# Editing a minibinder against a Leuconostoc nuclease-domain protein

The target is a Leuconostoc protein containing a Phage-Barnase-EndoU-ColicinE5/D-RelE like nuclease 4 domain; the sequence shown may be only one domain of it.

Target sequence: MLDSTVPFQISDIRNAYSFIKSLDGRKLVYIYLKNNKLCSLVFYITVYNLLHLTGLSYYNKFDKPGRFIKDLERKRINIDQLGEKPDGSTRLKLVVLPLLEYIVYPGVKVSDNRIVLDGHSFSSSLYVRKSLNIRSAIMLGEDCTNMSQRYLFPESLYNYKSIGSETRKKIGNTCKVLGLFSPSEKDSKLKFMSVYFISEHQGFTSDDILNFMSQVNKKLQ

The site spans a strand and its flanking loops and helices, roughly Leu190 to Leu210, together with a patch around Tyr105 and a helix near the N-terminus. The binder has 87 residues in three helices.

Starting binder: SALEKELKKLKKQLEEAETKRRHLRVLAKIEVTLKKMLAEAEATGASEQRIRDLKFYIEGAEKAQELWKQLIAHQRKYAGPSPDDND

Here is the predicted structure of the unmutated complex.
């Protein structure tokens, strides 16, 4: 049962669920700049990531999201069965949970430096913020199962306040994201892709960006 | 030029948008500004690359607006009213 001081709002949970569901299992391809080169990062999220990202337990389980999602979809969440981690991390995660949707906003940044945090290794991160005081790093893990393409998934949601200054320095070489799209099976032309945003950048023509997007799109087929 | 300055201002606003509705409204303004820039570029005989760039970013803005409308509609379906509705 949650302490009354925990900043839990069921509407924040439903909003995060709604956002994840709107992606409908589509891959997100981030086009970012590192050392004046176009790079890509392929990201995938499902509703089954949500419980872990909140840091909540449900019926005393932190890593068993099936019941949580089933009850959430049926609007039958038993609030009395929600709990927090004893270390206080849940309350910090809940503050930044509303920022999860910002991963598709043009202000998103990529850090592709491998980071070790709380004994876990993460290949990269997405950095999002609402204000100087409300910032999040979404640490990404690699899905290395039987697929020919490695996909990144959101392994942990961190409130930037819970990250030590030394680790912040390692994350802090964030890369500008020029574009975000979901690939198309039909054709590699822009009109067939789901586009979240595309930003111009000095030194790259639209042809450069489109050719790179097309190469990534084709590789993902 | 005045249009380029306006576009730069709008891009900053886009990065700073805190709600889906604000994001969508700024995207619409960006599309309008880019279309004015395209008309000016065509009228003044700008390079083929400049014309192609403008058309590319206009298409990008149009597709992004389409998707953001879907995101707003999806939020209402699952989550109900949101702070975005008051923006």

All structures and binding effects here are computed, and none has been tested experimentally. Each mutant is made from and compared with the parent, the best design so far. Edited residues always belong to the binder.

## Mutant 1

Leucine goes in place of Glu18, a loop residue touching target Lys130 and hydrogen-bonding through its backbone to target Tyr102. Alanine goes in place of His74, which meets target Ser18, Lys21 and Ser22.

Predicted affinity decreases sharply. Leu18 keeps the old contacts, but Ala74 reaches only Ser22, and binder Arg52 loses its salt bridge to target Asp207. Shrinking position 74 may be the larger cost.

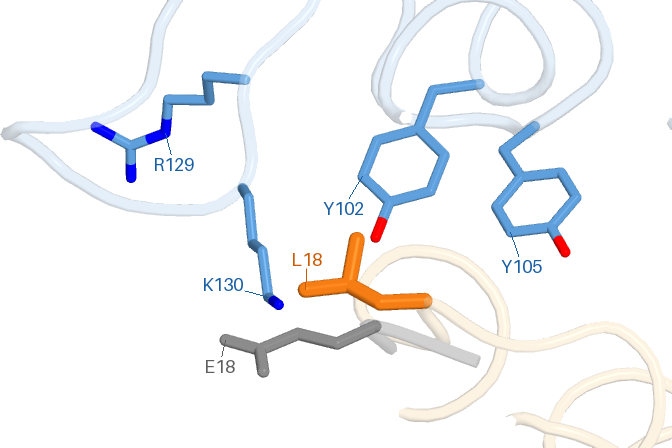
Leucine in place of Glu18 near target Tyr102 and Lys130, with the old side chain gray, the new one orange and target residues blue. Throughout, dashed lines are the polar contacts of just the one model drawn; the text goes by what most predictions agree on, which may be fewer bonds.

## Mutant 2

The edits are alanine in place of Glu15, which rests against target Pro106, and asparagine in place of Gly60, which grazes target Leu190 and Val195.

The mutant underperforms badly in silico, with no reliable docking. Position 60 may lack room for a larger residue.

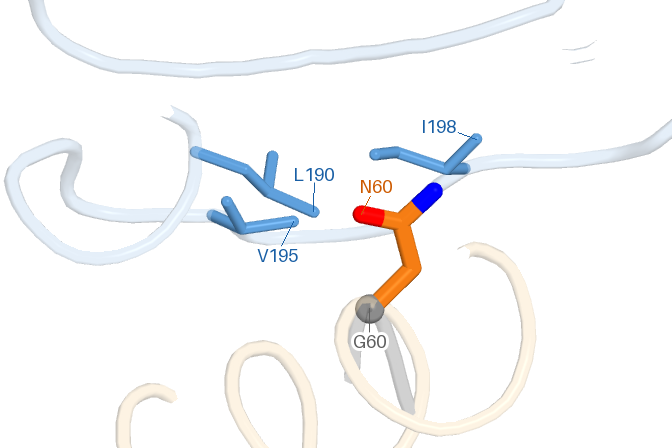
Asparagine in place of Gly60, overlaid on the parent's pose near target Leu190 and Val195.

## Mutant 3

Tyrosine goes in place of both Lys20 and Arg52, which form salt bridges with target Glu101 and Asp207, respectively.

This is expected to be a much weaker binder, and its placement is uncertain. Neutral rings cannot supply either charge pair, a likely cause.

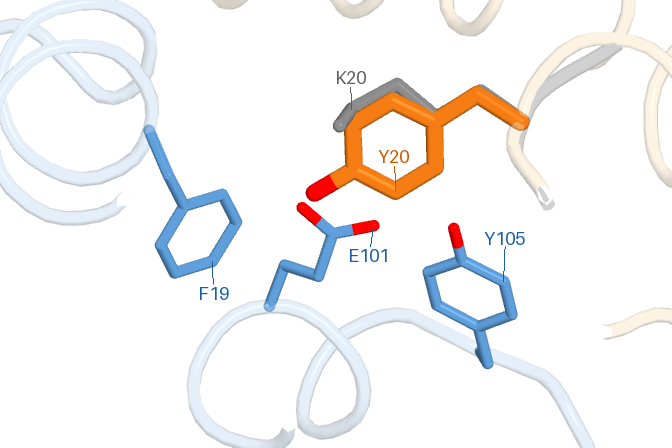
Tyrosine in place of Lys20, overlaid on the parent's pose near target Glu101 and Tyr105.

## Mutant 4

This mutant has phenylalanine in place of Leu7, which has no steady target contact, and asparagine in place of Lys20, the partner of target Glu101.

Predicted affinity is far lower, and no dependable complex emerges. Both edits at Lys20 remove its charge, suggesting that the salt bridge matters, though neither is tested alone.

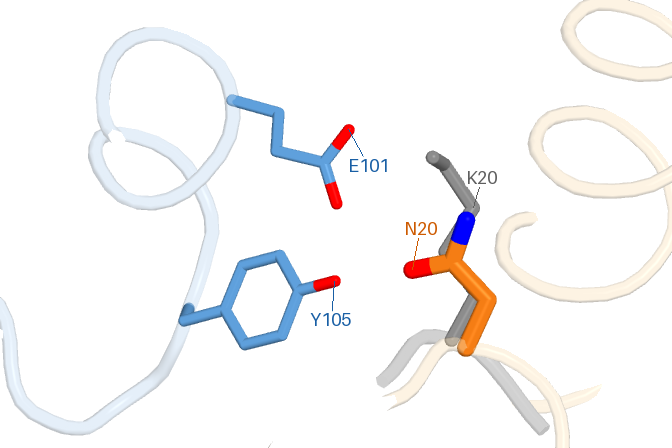
Asparagine in place of Lys20, overlaid on the parent's pose near target Glu101 and Tyr105.

## Mutant 5

Asparagine goes in place of Glu15, beside target Pro106, and glutamate in place of Tyr78, which lies against target Tyr17, Ser18 and Lys21.

Predicted affinity decreases steeply, leaving the binding geometry unresolved. A flexible acid may substitute poorly for the ring's broad surface.

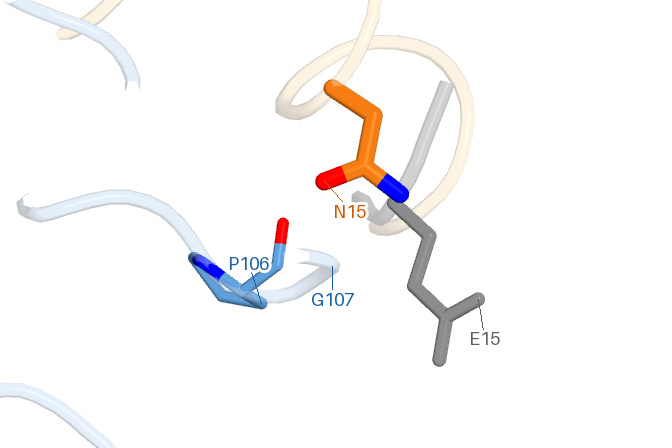
Asparagine in place of Glu15, near target Pro106 and Gly107.

## Mutant 6

Here serine stands in place of Glu15 and leucine in place of Tyr78, again altering the contacts with target Pro106 and the N-terminal helix.

A much weaker binder is expected, with no trustworthy placement. Hydrophobicity at position 78 may not suffice, or shortening Glu15 may be responsible.

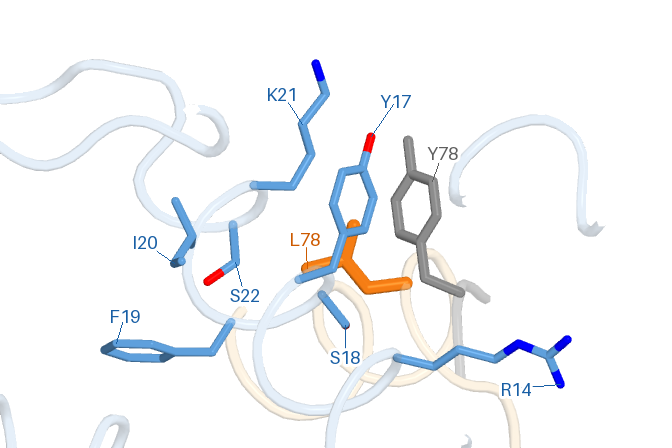
Leucine in place of Tyr78, overlaid on the parent's pose near target Tyr17, Ser18 and Lys21.

## Mutant 7

Glutamate goes in place of Phe56, which nestles among target Leu190, Ile198, Ser206, Ile209 and Leu210. Isoleucine goes in place of Gln75, which brushes target Asn15 and Ser18.

In silico, the mutant underperforms by a wide margin and docks unreliably. Burying a charge in that largely hydrophobic pocket is the likeliest penalty.

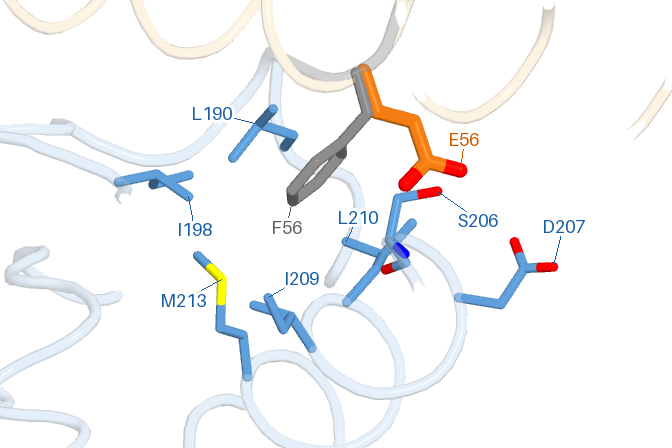
Glutamate in place of Phe56, overlaid on the parent's pose among target Leu190, Ile198, Ile209 and Leu210.

## Mutant 8

The edits are proline in place of Leu7, away from the interface, and valine in place of Leu67, which contacts target Tyr196.

Predicted affinity is much lower, and the complex is poorly defined. Proline probably disrupts the first helix, while valine is shorter than leucine and less suited to helices.

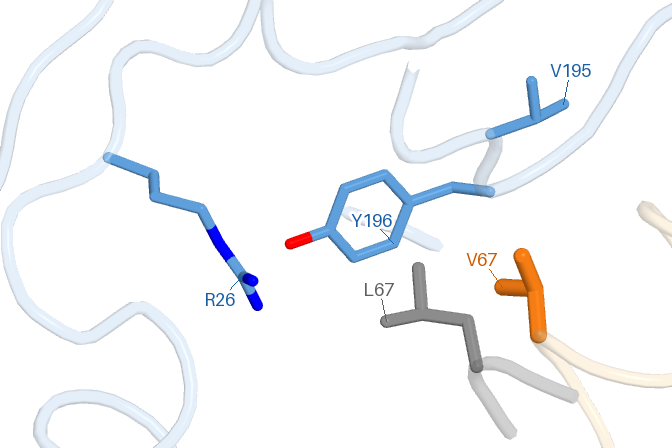
Valine in place of Leu67, overlaid on the parent's pose near target Val195 and Tyr196.

## Mutant 9

Glutamine goes in place of Glu15, next to target Pro106, and glycine in place of Tyr57, which covers target Ile198 and Glu200.

The result is a large decrease in predicted affinity, without a credible docking. Glycine removes the aromatic surface and may loosen the third helix.

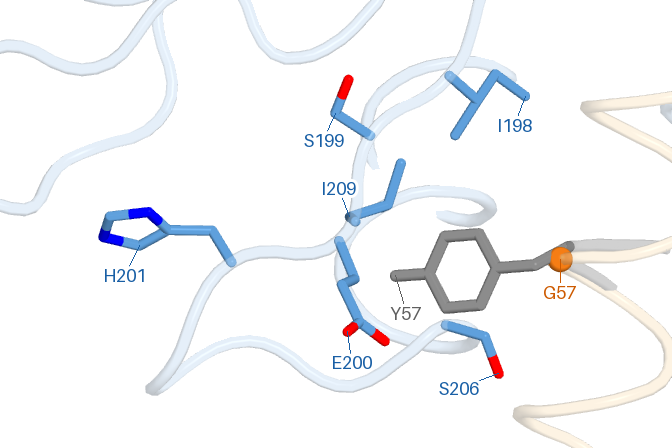
Glycine in place of Tyr57, overlaid on the parent's pose near target Ile198 and Glu200.

## Mutant 10

This mutant carries glutamine in place of Glu18, beside target Tyr102 and Lys130, and tyrosine in place of His74, beside target Ser18, Lys21 and Ser22.

It outperforms the parent in silico, and both edits carry forward. Tyr74 lies against Lys21 and Ser22, while Gln18 only skims Lys130. The binder shifts: its Leu67 reaches target Val104, its Gln70 hydrogen-bonds to the backbone of Ser22, and its Leu71 meets target Phe19. Binder Phe56 leaves target Leu190 and Ile198. Given mutant 1, a ring at position 74 seems helpful, though the edits cannot be separated.

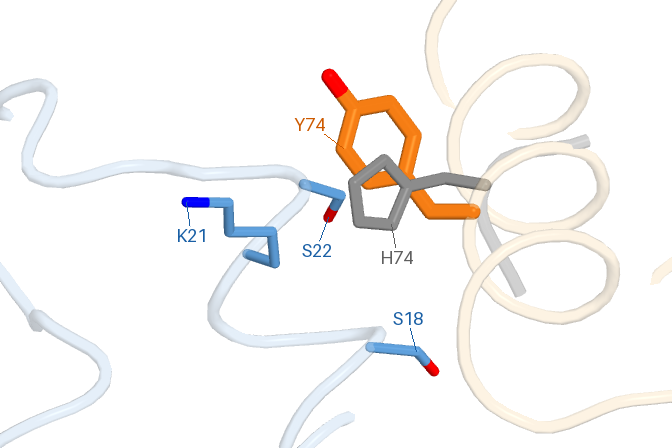
Tyrosine in place of His74, near target Ser18, Lys21 and Ser22.

## Mutant 11

Serine goes in place of both Gln49, which touches target Thr205, and Lys63, which now touches target Lys189.

Predicted affinity is essentially unchanged, so the parent stays. Ser49 has no steady contact, and Ser63 meets target Phe192. Neither long side chain appears essential in this arrangement.

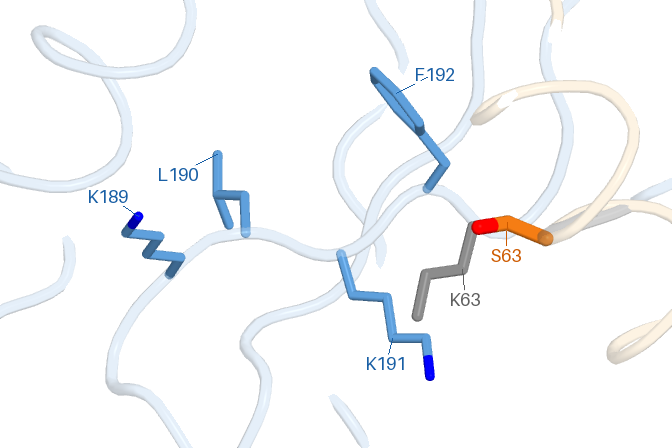
Serine in place of Lys63, near target Lys189 and Phe192.

## Mutant 12

Aspartate goes in place of Glu15, now without a steady contact, and tryptophan in place of Tyr57, which lies against target Phe197 and Ile198.

The mutant performs about like the parent in silico and is not kept. Asp15 grazes target Pro106, and Trp57 retains tyrosine's partners, suggesting that either ring serves.

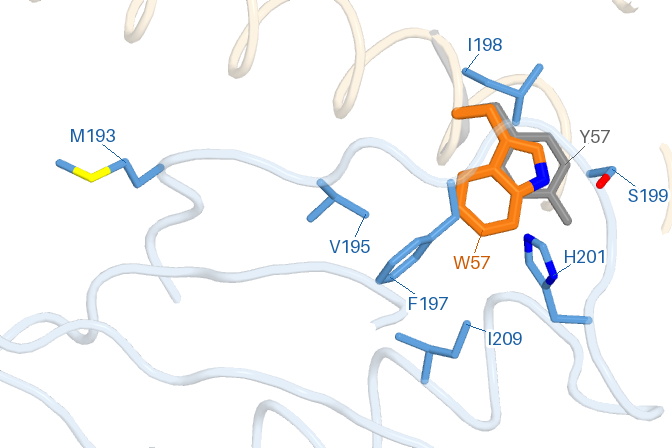
Tryptophan in place of Tyr57, near target Phe197 and Ile198.

## Mutant 13

The edits are tryptophan in place of Ile30, which contacts target Phe197, and leucine in place of Gly60, which brushes target Met193.

Predicted affinity is far lower, and the docking is uncertain. Both edits add bulk, so crowding is plausible, as with asparagine at position 60.

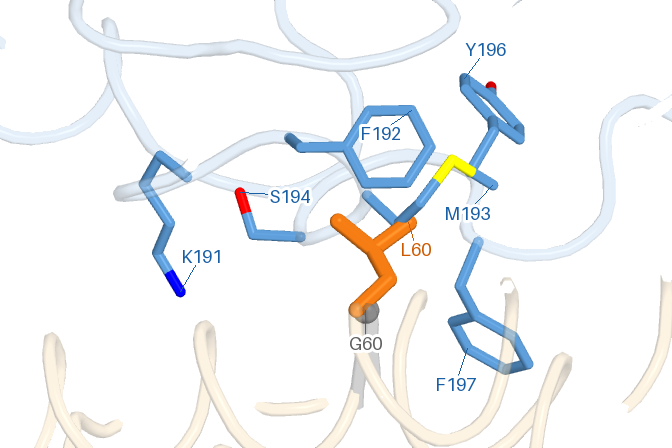
Leucine in place of Gly60, overlaid on the parent's pose near target Met193 and Phe197.

## Mutant 14

Glutamine goes in place of Lys11, which touches target Phe197 and forms a salt bridge with target Glu200. Valine goes in place of His23, which rests on target Tyr105 and Pro106.

Predicted affinity increases, and this mutant becomes the parent. Gln11 hydrogen-bonds to target Ser199, and Val23 keeps histidine's partners. The binder shifts again, losing the three contacts gained in mutant 10, while its Gln18 gains hydrogen bonds with target Tyr102 and Lys130. Compact, nonpolar valine may suit the two rings, but either edit could drive the gain.

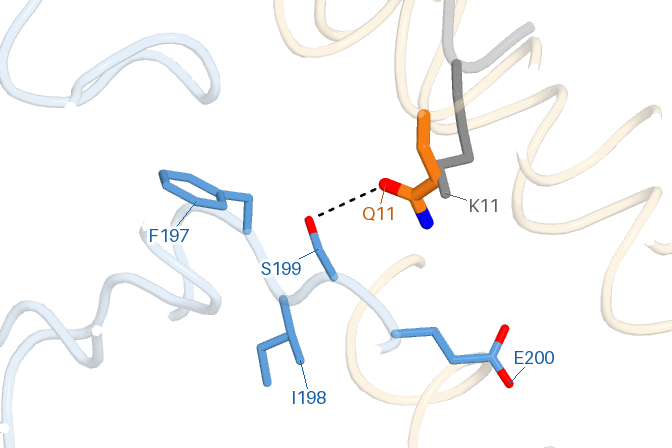
Glutamine in place of Lys11, near target Ser199 and Glu200.

## Mutant 15

Arginine goes in place of Val23, against target Tyr105 and Pro106, and leucine in place of Gln49, against target Thr205.

The mutant is expected to be a far weaker binder and has no reliable placement. Position 49 tolerated serine earlier, so suspicion falls more on a long, charged side chain at position 23.

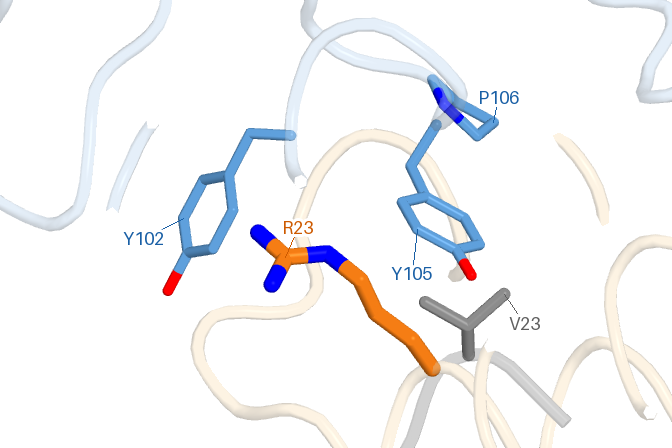
Arginine in place of Val23, near target Tyr105 and Pro106.

## Mutant 16

Lysine goes in place of Leu14, which contacts target Pro106, and proline in place of Gln18, which hydrogen-bonds to target Tyr102 and Lys130.

Predicted affinity decreases greatly, and the complex is unresolved. Proline cannot donate hydrogen bonds and may distort the loop, while lysine puts charge at a nonpolar contact.

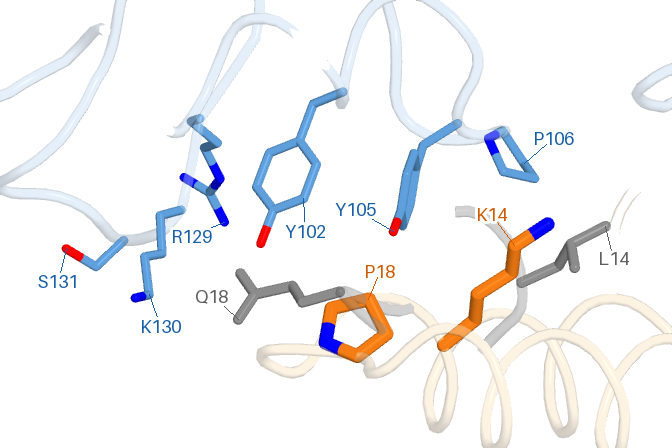
Proline in place of Gln18 and lysine in place of Leu14, overlaid on the parent's pose near target Tyr102, Pro106 and Lys130.

## Mutant 17

Isoleucine goes in place of Thr19, which skims target Tyr105. Arginine goes in place of Lys63, which now touches target Leu190 and Val195 and hydrogen-bonds to the backbone of target Lys191 and Met193.

The mutant underperforms heavily in silico, with no dependable docking. Arginine's broader tip might fit poorly, but the contacts do not settle the cause.

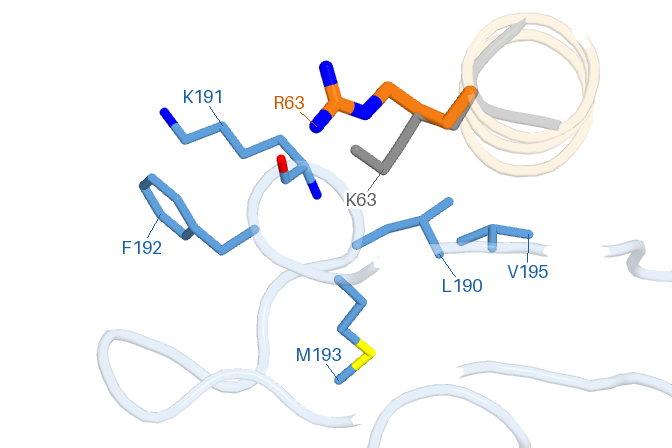
Arginine in place of Lys63, overlaid on the parent's pose near target Lys191, Met193 and Val195.

## What the target wants

The best design is mutant 14, carrying Gln11, Gln18, Val23 and Tyr74. Its predicted affinity is far higher than the starting binder's, and its interface is confidently modeled.

Final binder: SALEKELKKLQKQLEEAQTKRRVLRVLAKIEVTLKKMLAEAEATGASEQRIRDLKFYIEGAEKAQELWKQLIAYQRKYAGPSPDDND

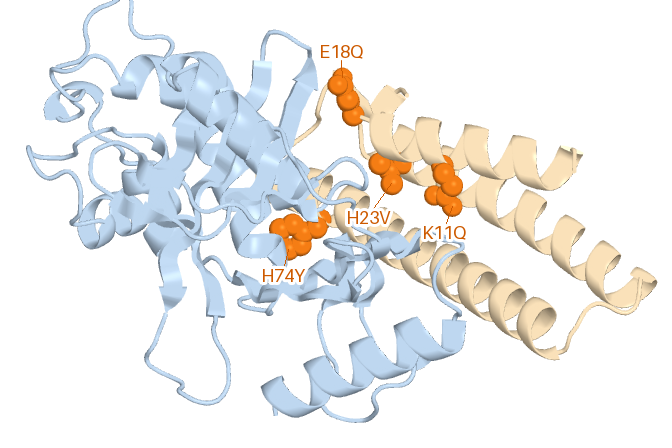
The final complex, with the target pale blue, the binder pale orange and side chains that differ from the start as orange spheres.

Because the edits come in pairs, preferences at single positions remain inferences. The predictions favor a third helix rich in rings: Phe56 in the pocket around target Ile198 and Ile209, tyrosine or tryptophan at 57, and Tyr74 against target Lys21 and Ser22. Binder Leu67 covers target Tyr196, while the unedited Trp68 meets target Val104 and Tyr105. Nonpolar Leu14 and Val23 suit target Pro106.

Around this core, the models favor positive Lys20 and Arg52 opposite target Glu101 and Asp207, Gln11 at target Ser199, and Gln18 at target Tyr102 and Lys130. In the final complex, binder Asp53 hydrogen-bonds to target Ser206, binder Lys63 bonds to the target's backbone, and binder Glu15 and Arg50 pair with target Lys109 and Glu200.

The predictions argue against enlarging Gly60, stripping the rings from 56, 57 or 74, placing charge at 14, 23 or 56, neutralizing Lys20, and putting proline in the first helix or the loop after it.